# Side-chain changes in a minibinder against a DUF4377 protein

The target is a DUF4377 domain-containing protein from Prevotellaceae. Its binding site consists mostly of loops, which offer aromatic and aliphatic side chains, exposed backbone and several aspartates.

Target sequence: MMTKYTFIVITLISFLFAGCTKEEDFDVTYKFIKKDTITVLSHKEYYFYPGTSIQSTNKGYVIVKRNMEKEIIPTIIGFDSIYEEGYEYLITVKISRPKQTMPDLYGDRYEYVRLVSKKKITN

The starting binder has 77 residues and meets this site with three helices.

Starting sequence: ESLEQRGRREYRSIAREHKKLREKLESGEIPPEEALERFKEAIERNMEELKGVPEHFRSNFLQLVPQLEVMIKEKLQ

Predicted structure:
């Protein structure tokens, strides 16, 4: 009696684990939101990892949105090789949102599209 | 080996590390306080490991970080 039910439970658990192993962790799919033009400031700043209270040990881009709100974002895909500290940039970016993130714990993904202007900031 | 292939291998290794940490926390093998400390140390190391690979891997990693922290903090309650 007990052995038959134990076998059934073990079989069901094995099936669940097989499903988990097929979903490689950290696969993220995205939904396109918009293209936009943003200003990237001439300096980078430390940030908190998205959705956490843990301060980063590396710096992110400081952007200025259309509403003049300043935000620090960790990445602008394709922009690391272009960005030079001391210059302010106006760039077009593609903005998308992860489909699988938990409520209230997601951040938008920024991808560099093209350069609009580059200005040296003299102190 | 291409940078994309190296990035996928590194990202998969990082994903497995965090999956194992989650499993140990859920099973009770480690206490929530220890899981939090390991999580903080892993994030810093993982971000460094992803510097040499295409940028989208770092972006994807950062999208998944909040999920583990929320789970750990709930068990600390």
């Amino acid at each position: 009696m007990m052995t038959k039910y134990t076998f059934i439970v073990i079989t069901l658990i094995s099936f669940l684990f097989a499903g988990c192993t097929k979903e490689e962790d950290f696969d993220v799919t995205y939904k396109f939101i918009k293209k936009d033009t943003i200003t990237v400031l001439s300096h980078k700043e430390y940030y908190f990892y998205p959705g956490t209270s843990i301060q980063s040990t590396n710096k992110g881009y400081v952007i200025v949105k259309r509403n003049m709100e300043k935000e620090i974002i960790p990445t602008i895909i394709g922009f690391d090789s272009i960005y030079e500290e001391g210059y302010e940039y106006l760039i077009t970016v593609k903005i998308s949102r992860p489909k699988q993130t938990m409520p209230d714990l997601y951040g938008d993904r920024y991808e560099y599209v093209r350069l609009v202007s580059k200005k040296k900031i003299t102190n | 080996e291409s940078l994309e292939q190296r990035g996928r291998r590194e990202y998969r290794s990082i994903a497995r590390e965090h999956k194992k940490l989650r499993e140990k926390l859920e099973s009770g093998e480690i206490p929530p306080e220890e899981a939090l400390e390991r999580f903080k140390e892993a994030i810093e190391r993982n971000m460094e490991e992803l510097k040499g690979v295409p940028e989208h891997f770092r972006s994807n990693f950062l999208q998944l970080v909040p999920q583990l922290e929320v789970m750990i903090k709930e068990k600390l309650q």

None of these binders was made or tested, so all structures and binding effects are predictions. Each mutant is built on and compared with the working design, the best one so far. Residues are the binder's unless marked as the target's.

## 1. What does P66→M do?

Predicted binding is much weaker. In helix 3, P66 rests against target G51 and L105, whereas the methionine mutant cannot be placed reliably. A compact ring may fit between these loops better than a long, flexible chain.

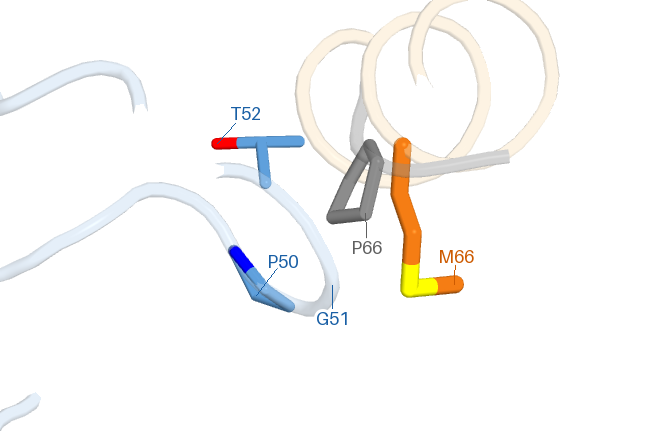
P66→M near target P50, G51 and T52, with the old binder overlaid on the new pose, the old side chain gray, the new one orange and target residues blue. Each close-up shows one of several predicted models, with close polar atoms joined by dashes; a bond that most other predictions lack is treated as absent in the text.

## 2. How does Q63→E fare?

It makes predicted binding far weaker. Q63, in helix 3, lies against target V28, Y30 and P98 and hydrogen-bonds to the backbone of target G107. With glutamate, the pose is uncertain. Glutamate has nearly the same shape but is charged and cannot donate a side-chain hydrogen bond, which suggests that the neutral amide matters.

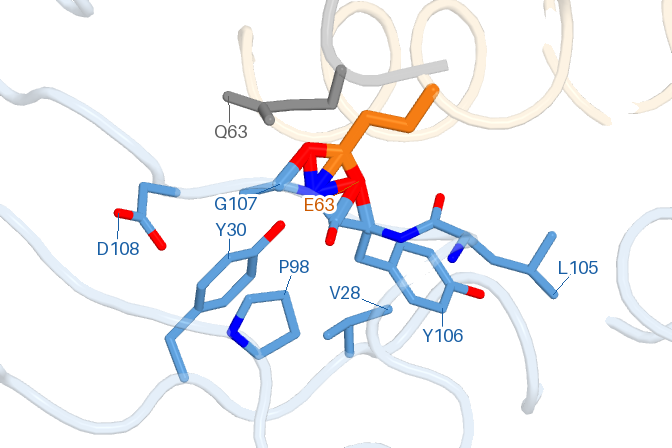
Q63→E among target V28, Y30, P98 and G107.

## 3. What follows from F61→I?

Much weaker binding is predicted. The ring of F61, in helix 3, meets target F26, and no dependable pose emerges with isoleucine. Both side chains are hydrophobic, so the flat aromatic shape may be what suits this spot.

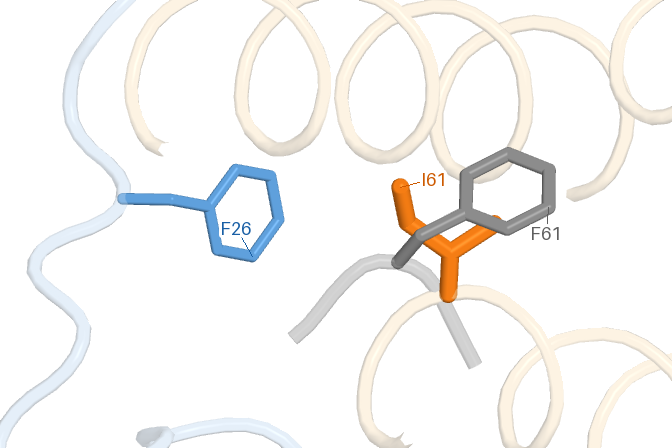
F61→I beside target F26.

## 4. What happens with Y11→I, E55→G and N60→L?

Together they leave predicted binding far weaker. Y11, in helix 1, touches target F26 and hydrogen-bonds to its backbone. In helix 3, E55 bonds to the backbone of target G78, and N60 to target Y30. None of the new side chains can form hydrogen bonds, but the mutant's placement is unreliable and no one substitution can be blamed.

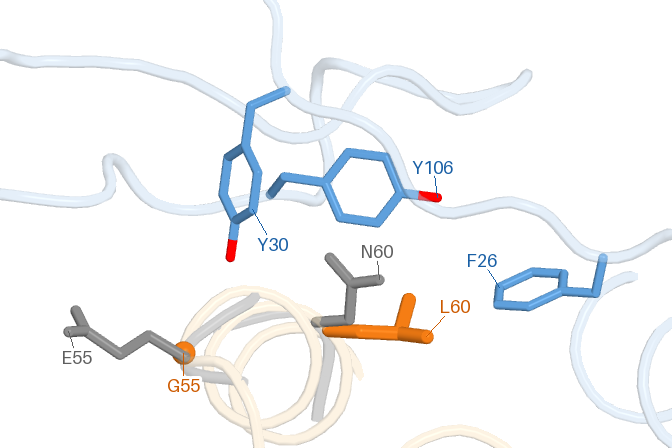
E55→G and N60→L with target F26, Y30 and Y106, the old binder overlaid on the new pose.

## 5. What is the effect of E44→N?

Predicted binding is stronger, and N44 enters the working design. This helix 2 position keeps its contact with target T57 and adds a hydrogen bond to target Y49, while P66 gains contact with target Y106. The shorter, neutral amide seems better placed to pair with the tyrosine.

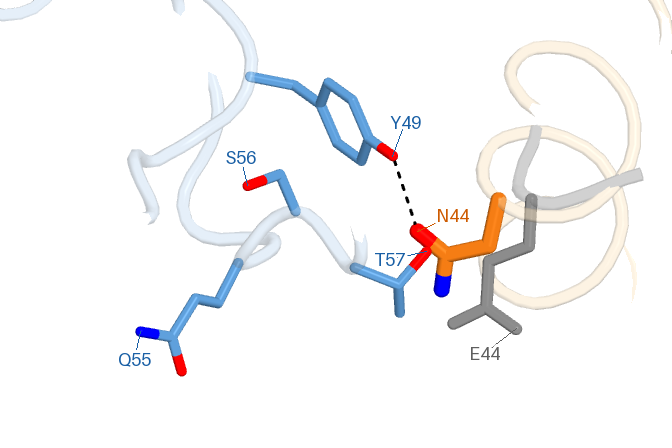
E44→N near target Y49 and T57.

## 6. What does M47→I change?

Predicted binding is about the same, so M47 stays. Either side chain reaches target Y49 from helix 2, suggesting some latitude in hydrophobic shape. The binder shifts, bringing F61 and L68 onto target F26 and taking P66 off target Y106.

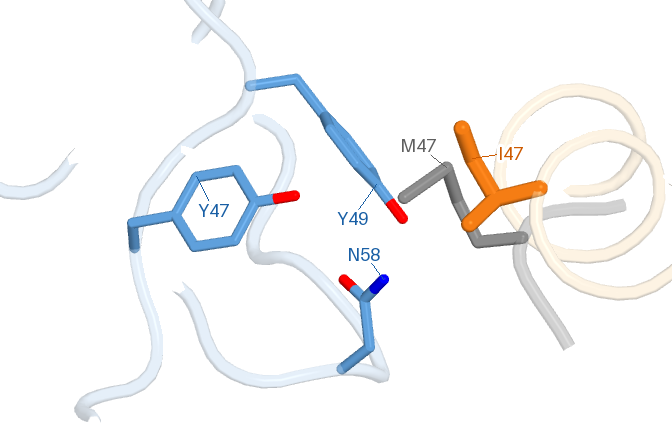
M47→I with target Y47, Y49 and N58.

## 7. How does E55→I turn out?

The prediction is for much weaker binding. E55 lies against target I77 and D80 and hydrogen-bonds to the backbone of target G78 and D80. The isoleucine mutant has no trustworthy pose. Those bonds may be worth more than relief from the nearby negative charge of target D80.

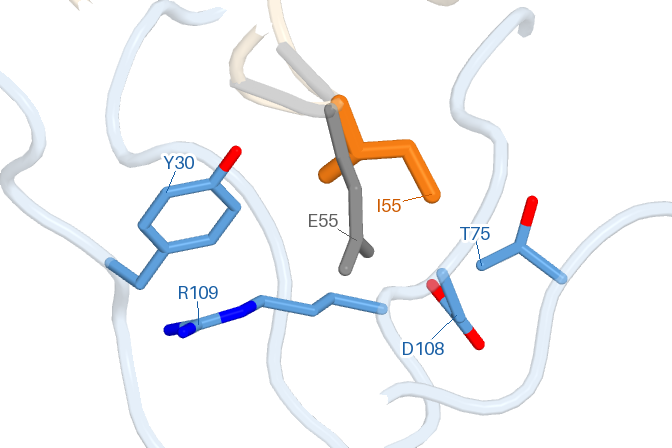
E55→I with target Y30, T75, D108 and R109, the old binder overlaid on the new pose.

## 8. What comes of I43→A, L64→F and E69→Y?

Predicted binding becomes much stronger, and all three are carried forward. A43, in helix 2, still touches target Y49. In helix 3, F64 keeps target V28 and exchanges target F26 for target L16. Y69 retains target T52 and I54 and adds hydrogen bonds to the backbone and side chain of target S53. Q63 also gains contact with target Y106. Broader aromatic surfaces and the new bonds plausibly help, though their shares cannot be separated.

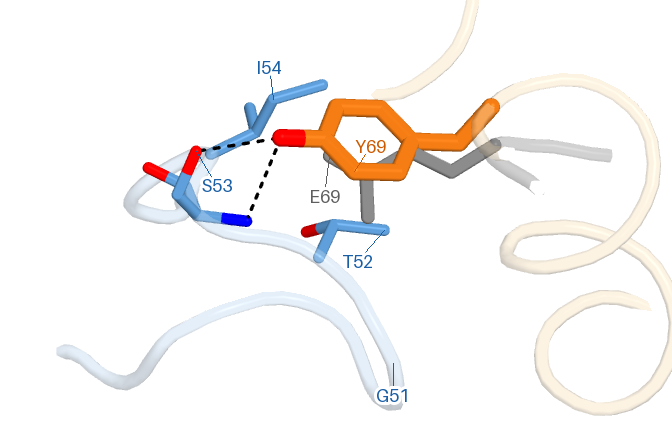
E69→Y beside target T52, S53 and I54.

## 9. What does Q67→D do?

Binding is predicted to be far weaker. Q67, in helix 3, only grazes target L12 and L16, and aspartate merely brushes target M102. The binder shifts, gaining contacts with target F26 but parting M47 from target N58 and Q63 from target Y106. These changes do not readily explain so large a loss.

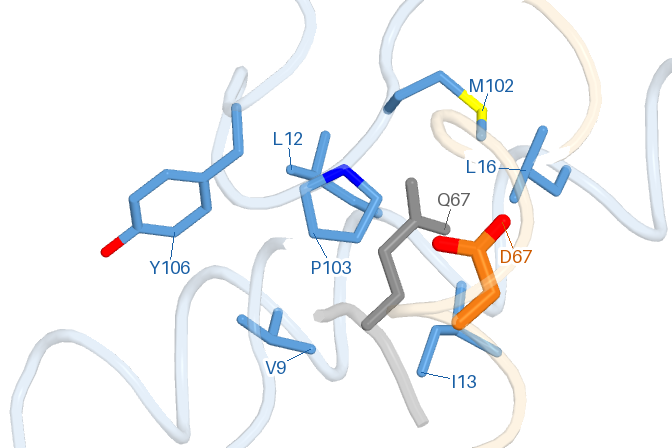
Q67→D with target L12, L16 and M102.

## 10. How does N60→Y fare?

It gives weaker predicted binding. Asparagine's hydrogen bond to target Y30 gives way to tyrosine packing against target F26 and V28. Elsewhere, R8 reaches target F26 and E55 loses its packing against target G78. A small polar partner for target Y30 appears more useful than added bulk.

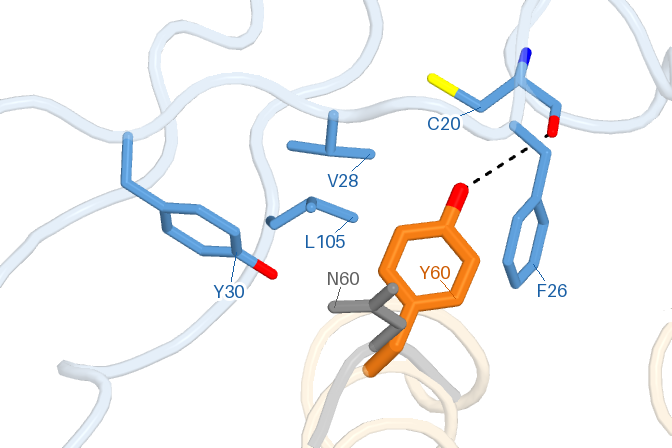
N60→Y among target F26, V28 and Y30.

## 11. What happens with K19→H, R22→Y and S59→V?

Predicted binding is much weaker, and the pose becomes doubtful. In helix 1, K19 has no lasting contact, while R22 leans on target I13 and F17. S59, in helix 3, skims target Y30, T75, I77 and R109. Branched valine might crowd that space, but the cause remains unresolved.

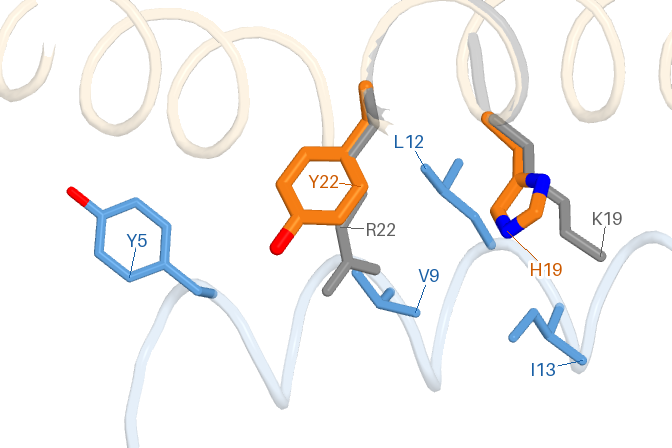
R22→Y and K19→H with target Y5, V9, L12 and I13, the old binder overlaid on the new pose.

## 12. What follows from V70→R?

Stronger binding is predicted, so R70 joins the working design. Valine makes no consistent contact from this helix 3 position, whereas the long, positive arginine forms a salt bridge with target D104, the likely source of the gain. The pose also shifts: Y11, A15 and F61 gain contacts with target F26, and Y69 loses its bond to the backbone of target S53.

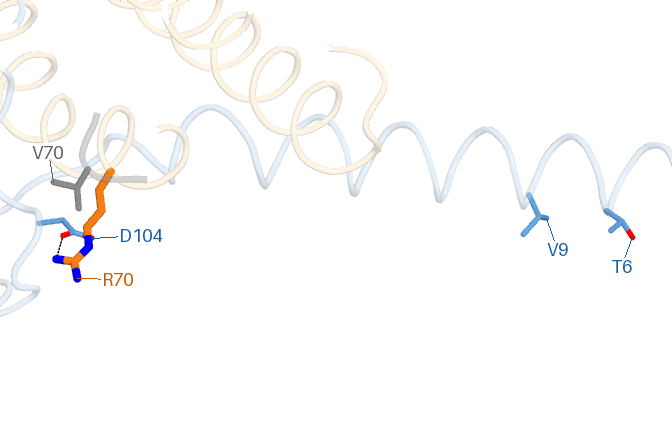
V70→R with target T6, V9 and D104.

## 13. What is the effect of L62→E?

Predicted binding turns weaker. L62, in helix 3, sits against target Y49 and P74. Glutamate keeps the proline contact and hydrogen-bonds to target T75, but leaves target Y49, as does A43. New hydrogen bonds form elsewhere too, yet apparently cannot offset placing a charge on this hydrophobic patch.

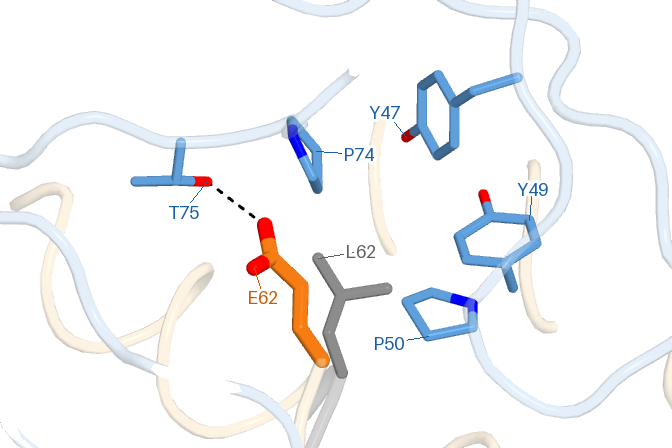
L62→E near target Y49, P74 and T75.

## 14. What comes of E55→L, F61→Y and L68→V?

The combination has far weaker predicted binding. In the working design, E55 bonds to the backbone of target G78, and F61 and L68 both touch target F26. The mutant finds no reliable placement. Losing glutamate could be enough, as E55→I suggests, but the other substitutions may contribute.

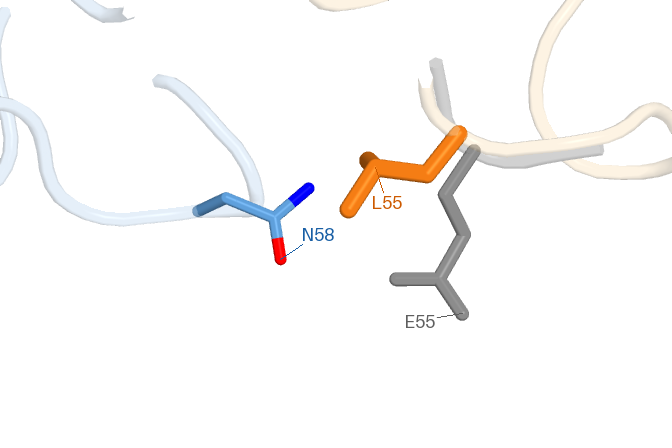
E55→L with target N58, the old binder overlaid on the new pose.

## 15. How does Q63→D turn out?

Weaker binding is predicted. Aspartate hydrogen-bonds to target Y30 but gives up the contact with target P98 and the bonds to the backbone of target Y106 and G107. Taken with Q63→E, this suggests that an acid of either length is a poor substitute for the amide.

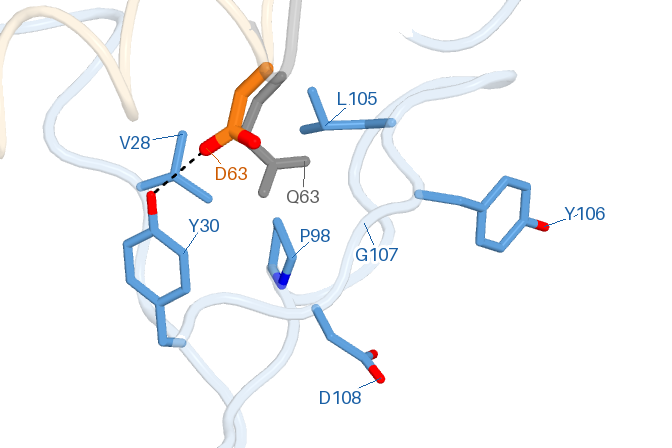
Q63→D among target Y30, P98, Y106 and G107.

## 16. What do Y11→R, N44→M and N60→D do?

They make predicted binding much weaker. R11 forms a salt bridge with target D27 but loses the bond to the backbone of target F26. M44 touches target Y49 and T57 without asparagine's hydrogen bonds to them. D60 still bonds to target Y30 but puts a negative charge near target D27. Lost bonds and repulsion may together outweigh the new ion pair.

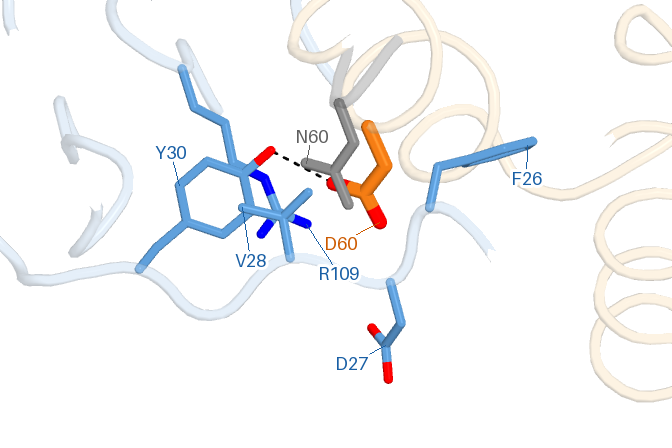
N60→D near target F26, D27, V28 and Y30.

## 17. What does A15→S change?

Predicted binding is essentially unchanged, and A15 is kept. Alanine touches target F26 from helix 1, while the more polar serine has no persistent partner. P66 takes over from F64 against target L105, and Q63 loses its bonds to target Y106. The small alanine contact seems dispensable.

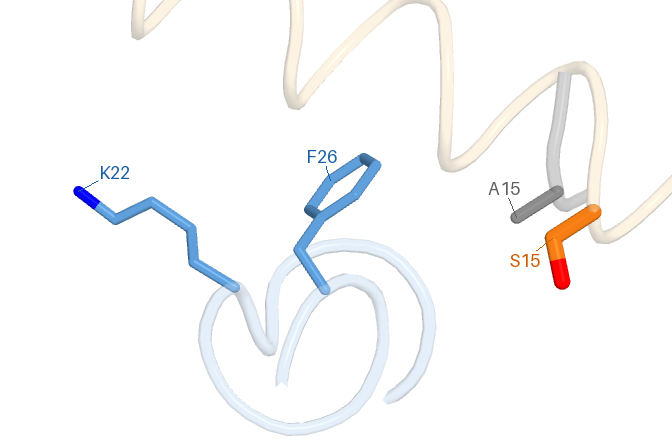
A15→S beside target K22 and F26.

## 18. What happens with R16→W, Q63→F and P66→K?

Far weaker binding is predicted, with no credible pose. R16, in helix 1, has no regular target partner, but Q63 bonds to the backbone of target Y106 and G107, and P66 nestles among target P50, G51, D104 and Y106. Earlier single substitutions make positions 63 and 66 the likelier causes, although this mutant isolates neither.

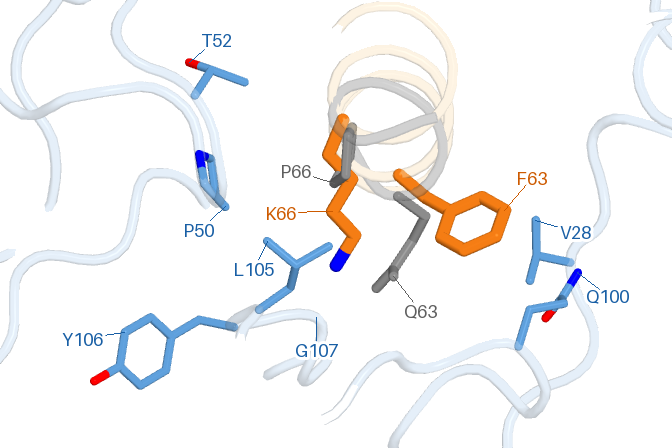
Q63→F and P66→K with target P50, L105, Y106 and G107, the old binder overlaid on the new pose.

## Which design ranks best overall?

Mutant 12 does, with much stronger predicted binding than the start. It carries I43→A, E44→N, L64→F, E69→Y and V70→R.

Final sequence: ESLEQRGRREYRSIAREHKKLREKLESGEIPPEEALERFKEAANRNMEELKGVPEHFRSNFLQFVPQLYRMIKEKLQ

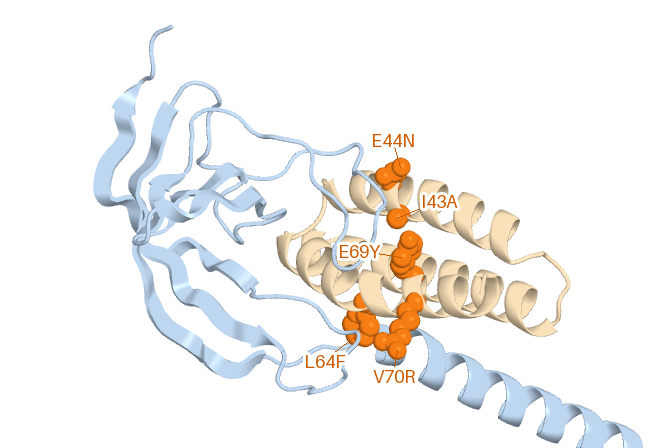
The final complex, with the target pale blue, the binder pale orange and side chains that differ from the start as orange spheres.

## What does this target want from a binder?

Helix 3 carries most of the interface. There the predictions favor hydrogen-bonding side chains at E55, N60 and Q63, an aromatic ring at F61, hydrophobic L62, compact P66, and positive R70 opposite target D104. They also favor keeping Q67, for unclear reasons.

In helix 2, they favor the small amide of N44 beside target Y49 and T57. Small A43 and aromatic F64 and Y69 are supported only as a group. Position 47 tolerates isoleucine, and position 15, where helix 1 meets target F26, tolerates serine.

The predictions argue against acids at 62, 63 and 67, aliphatic replacements at 55, tyrosine at 60, isoleucine at 61 and long side chains at 66.